# Nanobody mutants against a BolA family regulator

The target is a BolA family transcriptional regulator from Anaplasmataceae.

Target sequence: MNITQEIEKKINDAINVHHISVIDESGDHAGHHFVSQSATSHIKLIVVSDDFSNMTSLARHKLIYKILEEEIKLIHAISLNLYTQDEYRLNK

Starting nanobody, numbered sequentially along the chain: QLQLVESGGGLVQAGGSMRLSCAASGTFSILNMGWHRQAPGKQRELVAKIGAASIYYDDSVKGRFTISRDNTKNTVYLQMNSLKVEDTAVYYCAAAAIGDGFEDYWGQGTQVTVSS

Co-folded model of the target and the binder:
């Protein structure tokens, strides 16, 4: 199972997800001097869940980092966009 | 180590009701609890899951099943009303929790059989 699939699985297991998008942005940020294998270094994670309704943005980030603490060790950078359904609708 | 203890399964006639219970024991921070089921010849499917601020139901059980949670006992209940033969399955309690890391935990499963 690749790291993006593992991230999606763990988030879906941890909270009730309306929408999740795990975007591998490694090509956009790493340059292209690496040659030997497909390494994931930069991920953008979008999660929409009403389980965030009573949580500050800081609390949401802390929760996601705790759920993904092993996966975060394997990547260089992760960008988190964490919304309720209402918030996501307003930010489209 | 989190352990899940299920109770409540059995045989019931179509149109009847049944309540499943699942108690979690351990010192873990529990994120959610829920129920999955596996009918003969089918893949295990999520039935209902209660999270921090939301509840999920599979479309096939909406309006008939109710999930609830007693946080003081770390216990989840599944009230199943208006049961149909197609609800026949092994029902598994599941929990997602954080101890040393994030893990999923599963009960042993309990048979629910709905006869016509």
């Amino acid at each position: 199972m690749n790291i993006t699939q593992e991230i999606e699985k763990k988030i879906n297991d941890a909270i009730n997800v309306h929408h999740i998008s795990v975007i591998d942005e490694s090509g956009d940020h790493a340059g292209h001097h690496f040659v030997s294998q497909s390494a994931t270094s930069h991920i953008k994670l979008i999660v929409v869940s009403d389980d965030f309704s009573n949580m500050t943005s800081l609390a949401r980030h802390k929760l996601i980092y705790k759920i993904l603490e092993e996966e975060i060790k394997l990547i260089h950078a992760i960008s988190l966009n964490l919304y309720t359904q209402d918030e996501y609708r307003l930010n489209k | 180590q989190l352990q899940l203890v299920e109770s409540g399964g059995g045989l019931v006639q179509a149109g009847g009701s049944m309540r499943l219970s699942c108690a979690a024991s351990g010192t873990f921070s529990i994120l959610n609890m829920g129920w999955h089921r596996q009918a003969p010849g089918k893949q295990r499917e999520l039935v209902a899951k209660i999270g921090a601020a939301s509840i999920y139901y599979d479309d096939s059980v909406k309006g008939r099943f109710t999930i609830s949670r007693d946080n003081t006992k770390n216990t989840v209940y599944l009230q199943m009303n208006s049961l149909k033969v197609e609800d026949t399955a092994v029902y598994y309690c599941a929990a997602a929790a954080i101890g040393d890391g994030f893990e999923d935990y599963w009960g042993q499963g309990t048979q629910v059989t709905v006869s016509s």

All structures and binding effects here are model predictions, and experiments might show otherwise.

## N32R and A53I

With the starting nanobody as the parent, what do N32R in CDR1 and A53I in CDR2 do?

Result: Predicted binding is weaker. In the parent, Asn32 hydrogen-bonds to the backbone of target Asp13 and Ala14, while Ala53 rests against target Asp51 and bonds to it through the backbone. Both replacements are bulkier and may crowd these contacts, but the mutant cannot be placed reliably, and neither mutation can be singled out.

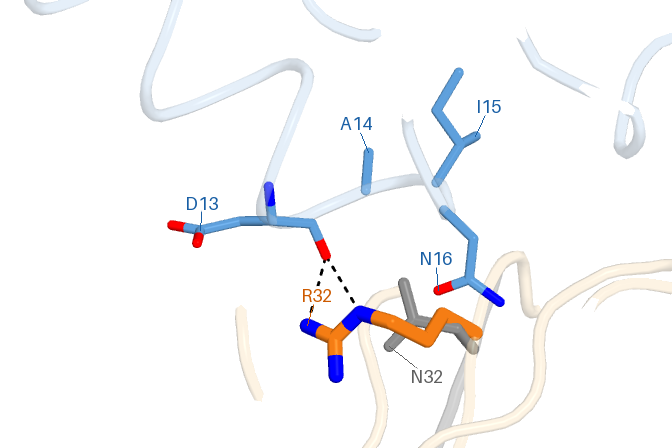
N32R is shown with the old side chain gray, the new one orange and target Asp13, Ala14, Ile15 and Asn16 blue. Here and below, any dashes link polar atoms that lie close in one sampled model; a bond that most other predictions lack is treated as absent in the text.

## I98W

How does the nanobody respond to I98W in CDR3?

Result: The mutant underperforms in silico. The parent's Ile98 lies against target Lys66, whose long side chain offers a hydrocarbon surface. An indole ring may be too large for that spot, although there is no dependable bound structure to check. Ile98 stays.

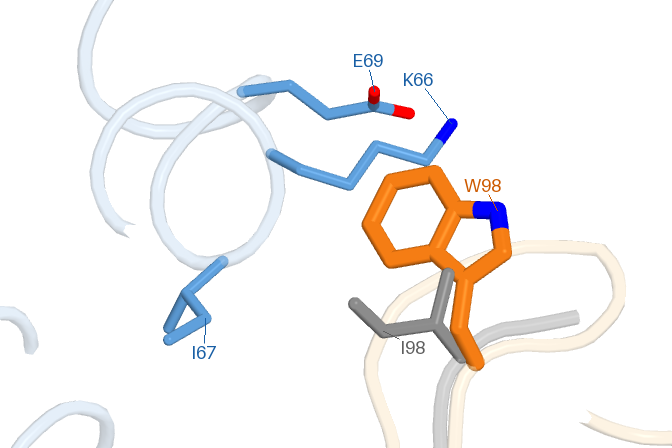
I98W is overlaid on the parent's pose beside target Lys66, Ile67 and Glu69.

## G51P and S54I

What happens when CDR2 takes both G51P and S54I?

Result: The pair is predicted to be severely damaging. Binder Gly51 only grazes target Asn16 and Asp51, but binder Ser54 hydrogen-bonds to both through its backbone and side chain. Isoleucine has no hydroxyl, and proline restricts the loop's shape. Either could explain why no convincing complex emerges.

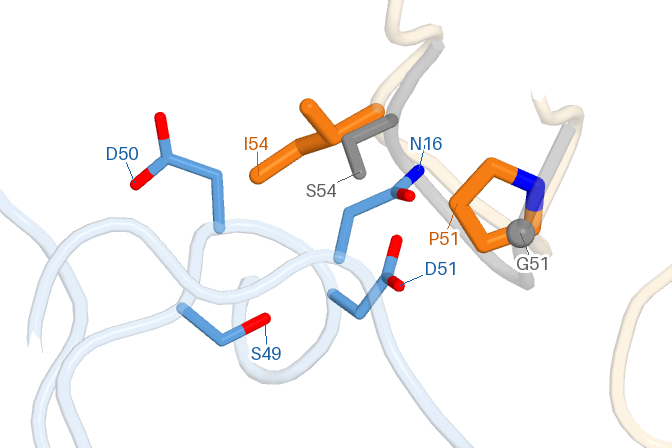
G51P and S54I are superimposed on the parent's pose near target Asn16 and Asp51.

## N32D and S54T

N32D adds a charge to CDR1, and S54T adds a methyl group to CDR2. What follows?

Result: This is a much poorer predicted binder, and the parent stands. The mutant's placement is uncertain, but chemistry suggests a cause. Threonine keeps the hydroxyl of binder Ser54, whereas aspartate loses the hydrogen-bond donor of binder Asn32 and would bring negative charge near target Asp13.

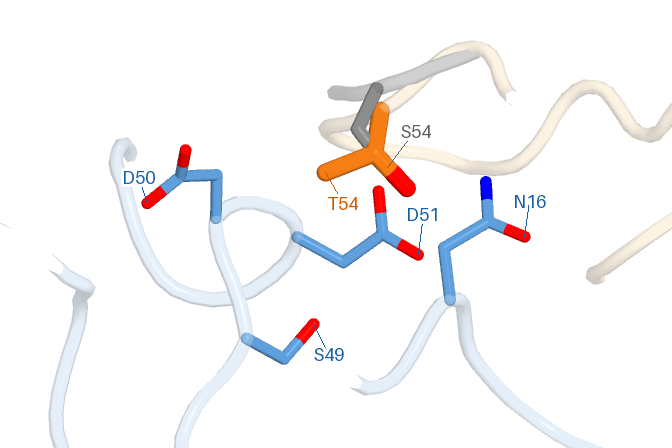
S54T is laid over the parent's pose, with target Asn16, Asp50 and Asp51.

## S54T and D104R

What if S54T is paired with D104R in CDR3?

Result: Predicted binding is much stronger, and this mutant becomes the parent. Binder Asp104 forms a salt bridge with target Lys9 but presses against the like-charged target Asp13. Arg104 reverses the arrangement, bridging to Asp13 while sitting near Lys9.

Binder Thr54 keeps the serine's hydrogen bonds and adds packing against target Asp50 and Asp51. Binder Asp100 also gains a backbone hydrogen bond to target Lys66. Matching the charge of Asp13 is a plausible source of the gain, though the two mutations are not separated.

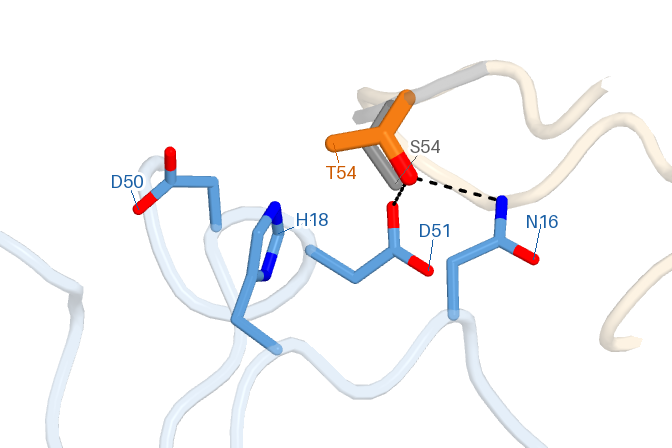
S54T appears with target Asn16, His18, Asp50 and Asp51.

## T54S and Y56R

How does the new parent fare with T54S and Y56R in CDR2?

Result: The mutant outperforms it in silico, and both mutations are carried forward. Binder Ser54 gives up the threonine's packing but keeps the hydrogen bonds, so the methyl group appears dispensable. Binder Arg56, like the tyrosine, only brushes target Asn16. The contacts do not explain the gain, though positive charge may suit a loop facing target Asp50 and Asp51.

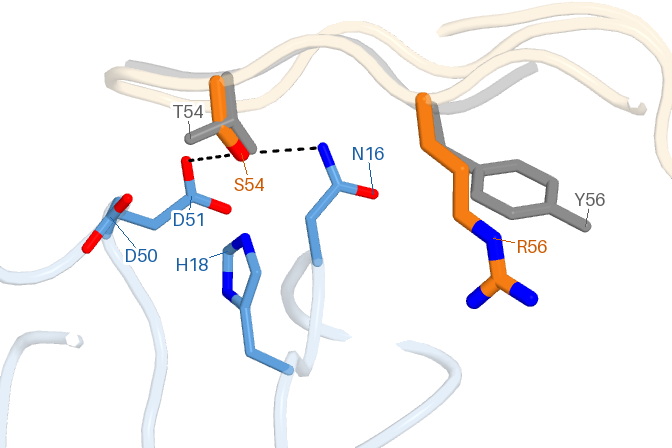
T54S and Y56R are drawn with target Asn16, His18, Asp50 and Asp51.

## A53R and F102Y

What is the effect of A53R in CDR2 with F102Y in CDR3?

Result: The combination is expected to hurt and is not kept. Binder Arg53 retains the backbone bond to target Asp51 and reaches target Ser53. Binder Phe102 packs against target Lys10, Asp13, Ala14 and Ile67, and tyrosine trades the Asp13 packing for a hydrogen bond.

Binder Lys49 and Arg104 gain bonds to the backbone of that aspartate, but binder Leu31 loses its packing on target Ala14. The added polar contacts may not repay the lost packing.

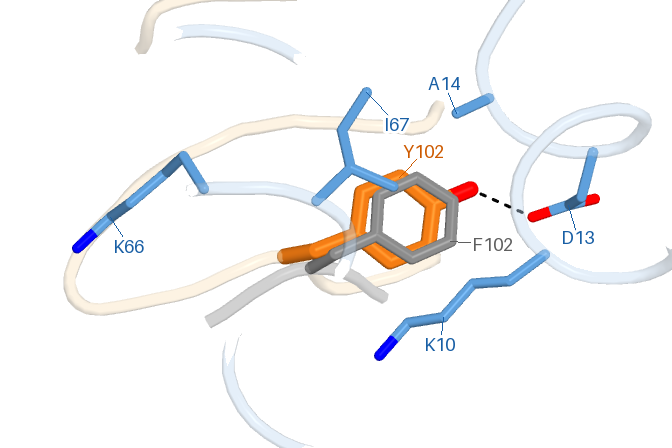
F102Y is shown among target Lys10, Asp13, Ala14 and Ile67.

## S54K

Binder Ser54 faces the acidic target Asp51. What does S54K do?

Result: Predicted binding is far weaker, with no trustworthy bound arrangement. Lysine offers a complementary charge but removes the short hydroxyl side chain that bonds to target Asn16 and Asp51. This single mutation suggests that size and hydrogen-bond geometry matter more here than charge.

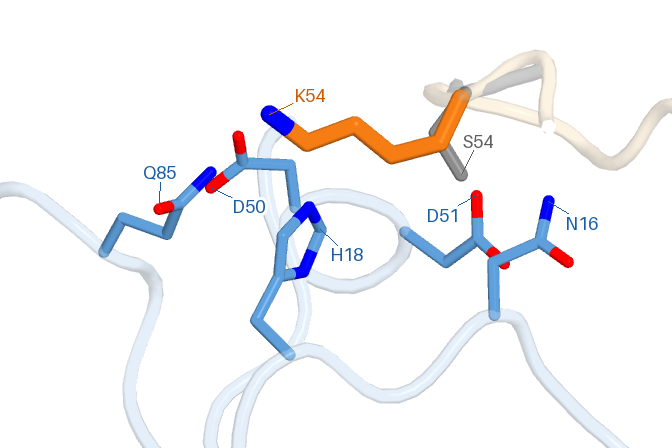
S54K is overlaid on the parent's pose near target Asn16, Asp50 and Asp51.

## A53R and R56T

What comes of moving an arginine along CDR2 with A53R and R56T?

Result: The mutant underperforms badly in silico. In the parent, Ala53 makes a backbone bond to target Asp51, and Arg56 lightly touches target Asn16. The new contacts cannot be assigned with confidence. Net charge is unchanged, so the arginine's location, or the threonine itself, probably matters.

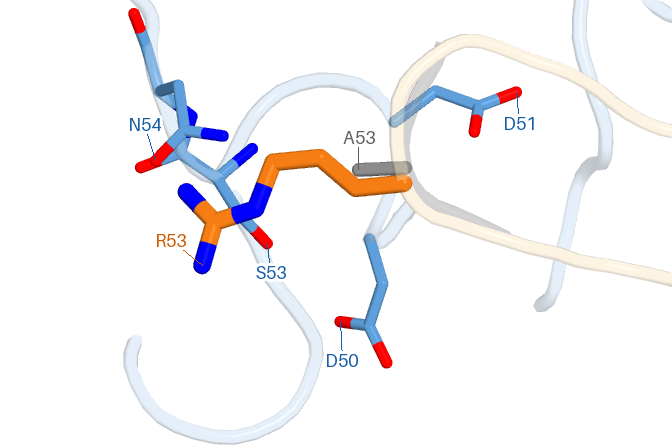
A53R is set on the parent's pose beside target Asp50, Asp51, Ser53 and Asn54.

## L31I

L31I exchanges a CDR1 leucine for its isomer. How does the mutant compare?

Result: It is a poorer predicted binder. The parent's Leu31 packs against target Ala14, Leu63 and Ile67, whereas Ile31 only skims these residues and target Ile15. Branching closer to the backbone seems to fit this hydrophobic patch less well.

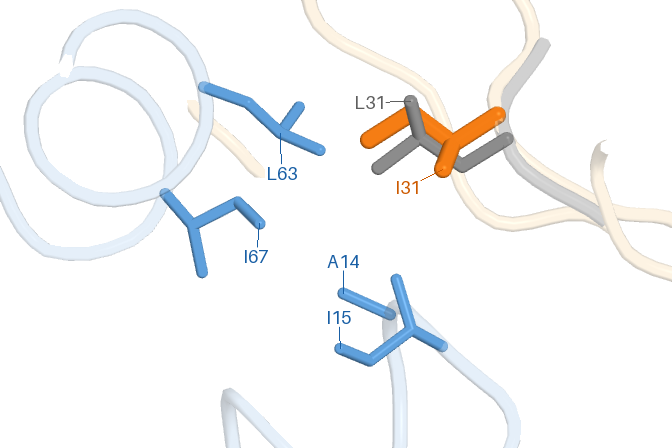
L31I appears with target Ala14, Ile15, Leu63 and Ile67.

## A53E

What does A53E, an added acid in CDR2, do on its own?

Result: The mutation is predicted to be damaging, so Ala53 stays. Binder Glu53 keeps the backbone bond to target Asp51, adds packing on target Asp51 and Ser53, and hydrogen-bonds to target Asn54. The cost of placing a carboxylate near target Asp50 and Asp51 may outweigh those additions.

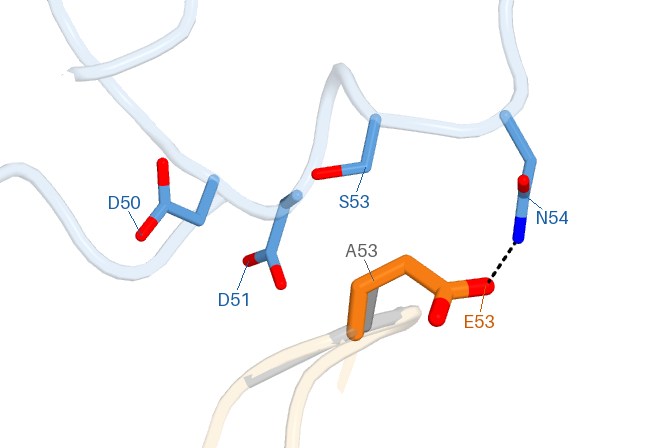
A53E is drawn with target Asp50, Asp51, Ser53 and Asn54.

## G51K and I98F

How do G51K in CDR2 and I98F in CDR3 perform together?

Result: They are expected to hurt greatly. Binder Gly51 sits at the fringe of target Asn16 and Asp51, and binder Ile98 leans on target Lys66. Either site may lack room for a larger residue, but without a well-defined complex the cause remains open.

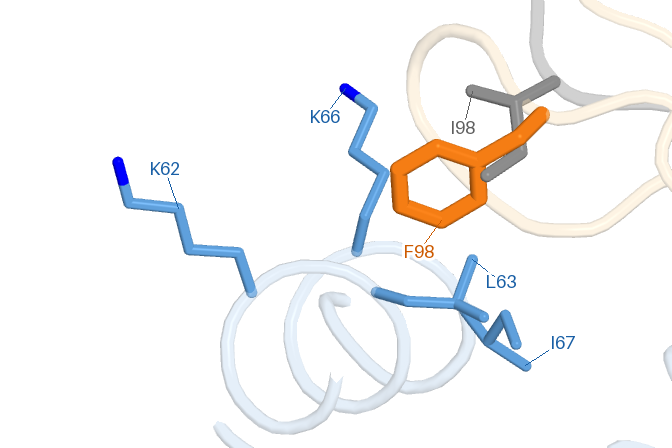
I98F is superimposed on the parent's pose near target Leu63, Lys66 and Ile67.

## K49E and S54G

In CDR2, K49E reverses a charge and S54G removes a side chain. What is the outcome?

Result: Predicted binding is much weaker, and the mutant finds no reliable position. The parent's Lys49 bonds to the backbone of target Asn12 and uses its own backbone to bond to target Asn16. Glutamate cannot donate a side-chain hydrogen bond, and glycine lacks the hydroxyl that engages target Asn16 and Asp51. Both losses may contribute.

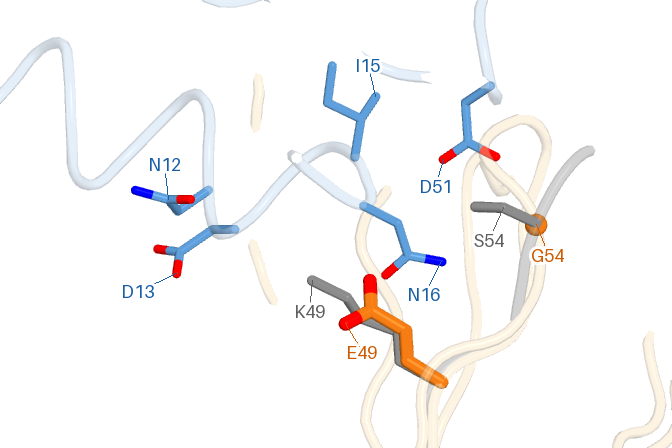
K49E and S54G are laid over the parent's pose, with target Asn12, Asn16 and Asp51.

## K49E and R104S

What if K49E comes with R104S in CDR3?

Result: This mutant also falls far below the parent in silico. Serine cannot reproduce the salt bridge from binder Arg104 to target Asp13, and binder Glu49 would replace the donor to target Asn12 with an acid close to that aspartate. This reasoning rests on the parent's contacts, since the mutant's are uncertain.

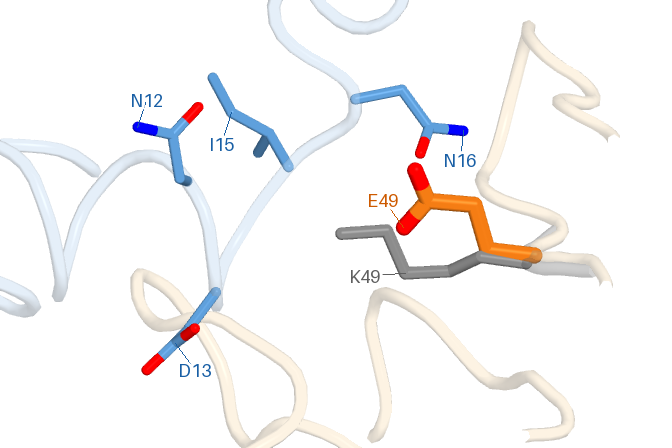
K49E is overlaid on the parent's pose beside target Asn12, Asp13, Ile15 and Asn16.

## L31V

How does L31V, a shorter hydrophobic residue in CDR1, affect the design?

Result: It is predicted to be highly damaging. Where leucine packs on target Ala14, Leu63 and Ile67, valine scarcely reaches the first two. Binder Ala52 also loses packing on target Asp51, as does binder Phe102 on target Lys10. Leucine's reach may help seat the other loops.

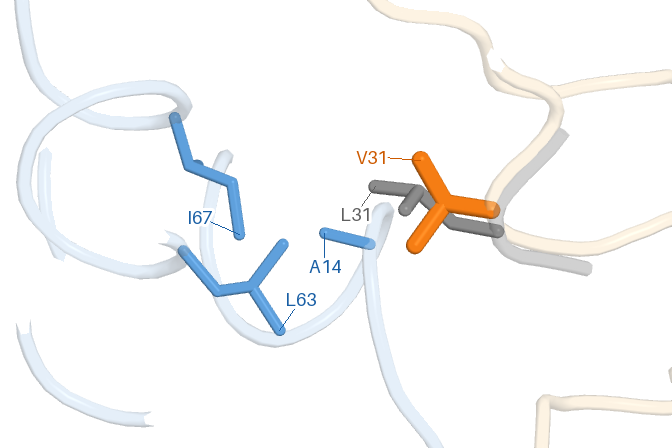
L31V is shown with target Ala14, Leu63 and Ile67.

## A52Q and F102I

What follows from A52Q in CDR2 and F102I in CDR3?

Result: The mutant is a far poorer predicted binder. Binder Gln52 preserves the alanine's contacts with target Asp51, and binder Ser54 gains packing on target Asp50. However, binder Ile102 holds only target Ile67, giving up Lys10, Asp13 and Ala14, and binder Leu31 loses its own packing on Ile67. Losing the broad aromatic ring is the likelier cause, though it is not tested alone.

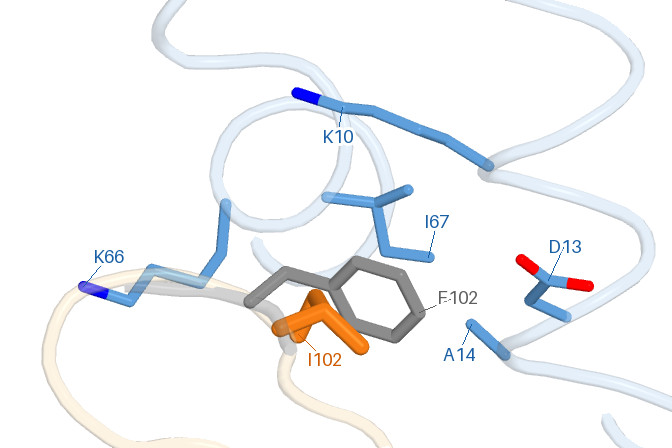
F102I appears among target Lys10, Asp13, Ala14 and Ile67.

## N32S

What does N32S, a smaller polar residue in CDR1, do?

Result: The mutation is predicted to be advantageous and is kept. Like asparagine, binder Ser32 hydrogen-bonds to the backbone of target Asp13 and Ala14. Binder Lys49 gains a bond to the Asp13 backbone and packing on target Asn16, while binder Ala52 loses packing on target Asp51. Making the same bonds with less bulk may let neighbouring residues settle more favorably.

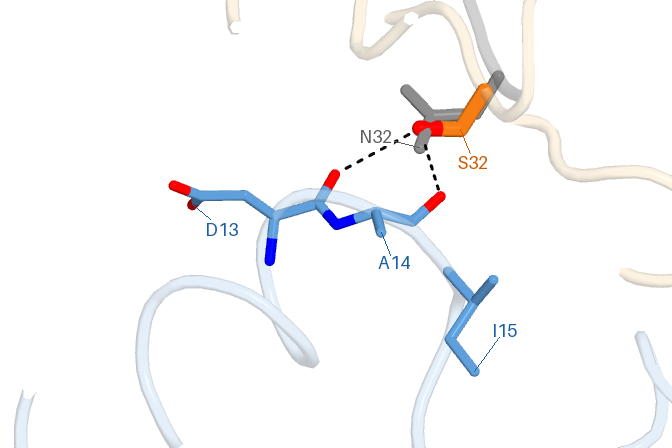
N32S is drawn with target Asp13, Ala14 and Ile15.

## What the target wants from a binder

The best design carries N32S, Y56R and D104R. Its predicted binding is far stronger than the starting nanobody's, and its interface is modelled with confidence.

Final sequence: QLQLVESGGGLVQAGGSMRLSCAASGTFSILSMGWHRQAPGKQRELVAKIGAASIRYDDSVKGRFTISRDNTKNTVYLQMNSLKVEDTAVYYCAAAAIGDGFERYWGQGTQVTVSS

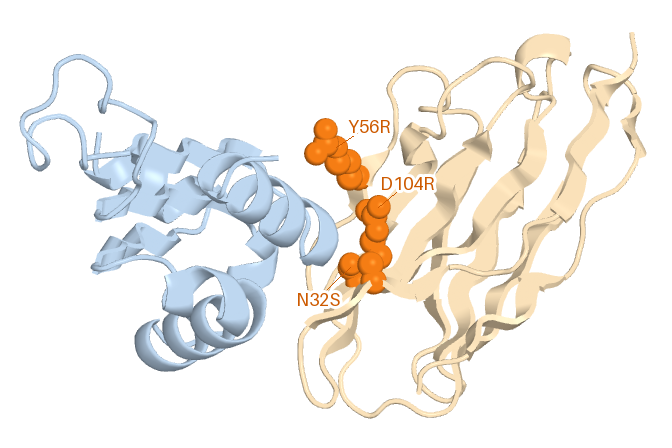
The whole final complex is shown with the target pale blue, the binder pale orange and the side chains that differ from the start as orange spheres.

Around target Ala14 and Ile67, the predictions favor closely fitted hydrophobic residues: binder Leu31 and Phe102, with Ile98 against target Lys66. Along the target backbone from Asn12 to Ile15, they favor hydrogen-bond donors, a small Ser32 and a long Lys49. At target Asn16 and Asp51, they favor a compact CDR2, with Gly51, the backbone bonds of Ala52 and Ala53, and a small hydroxyl side chain at position 54. Binder Arg104, opposite target Asp13, and Arg56 also belong to the favored set, although each arrives with another mutation.

The predictions argue against isoleucine or valine at binder position 31, aromatic rings at 98, larger residues at 51 and 53, and losing the hydroxyl at 54 or the ring at 102. They also disfavor acids at 32, 49 and 53, near the target's aspartates. Several of these cautions rest on paired mutations, so the firmest are those tested singly: L31I, L31V, A53E, S54K and I98W.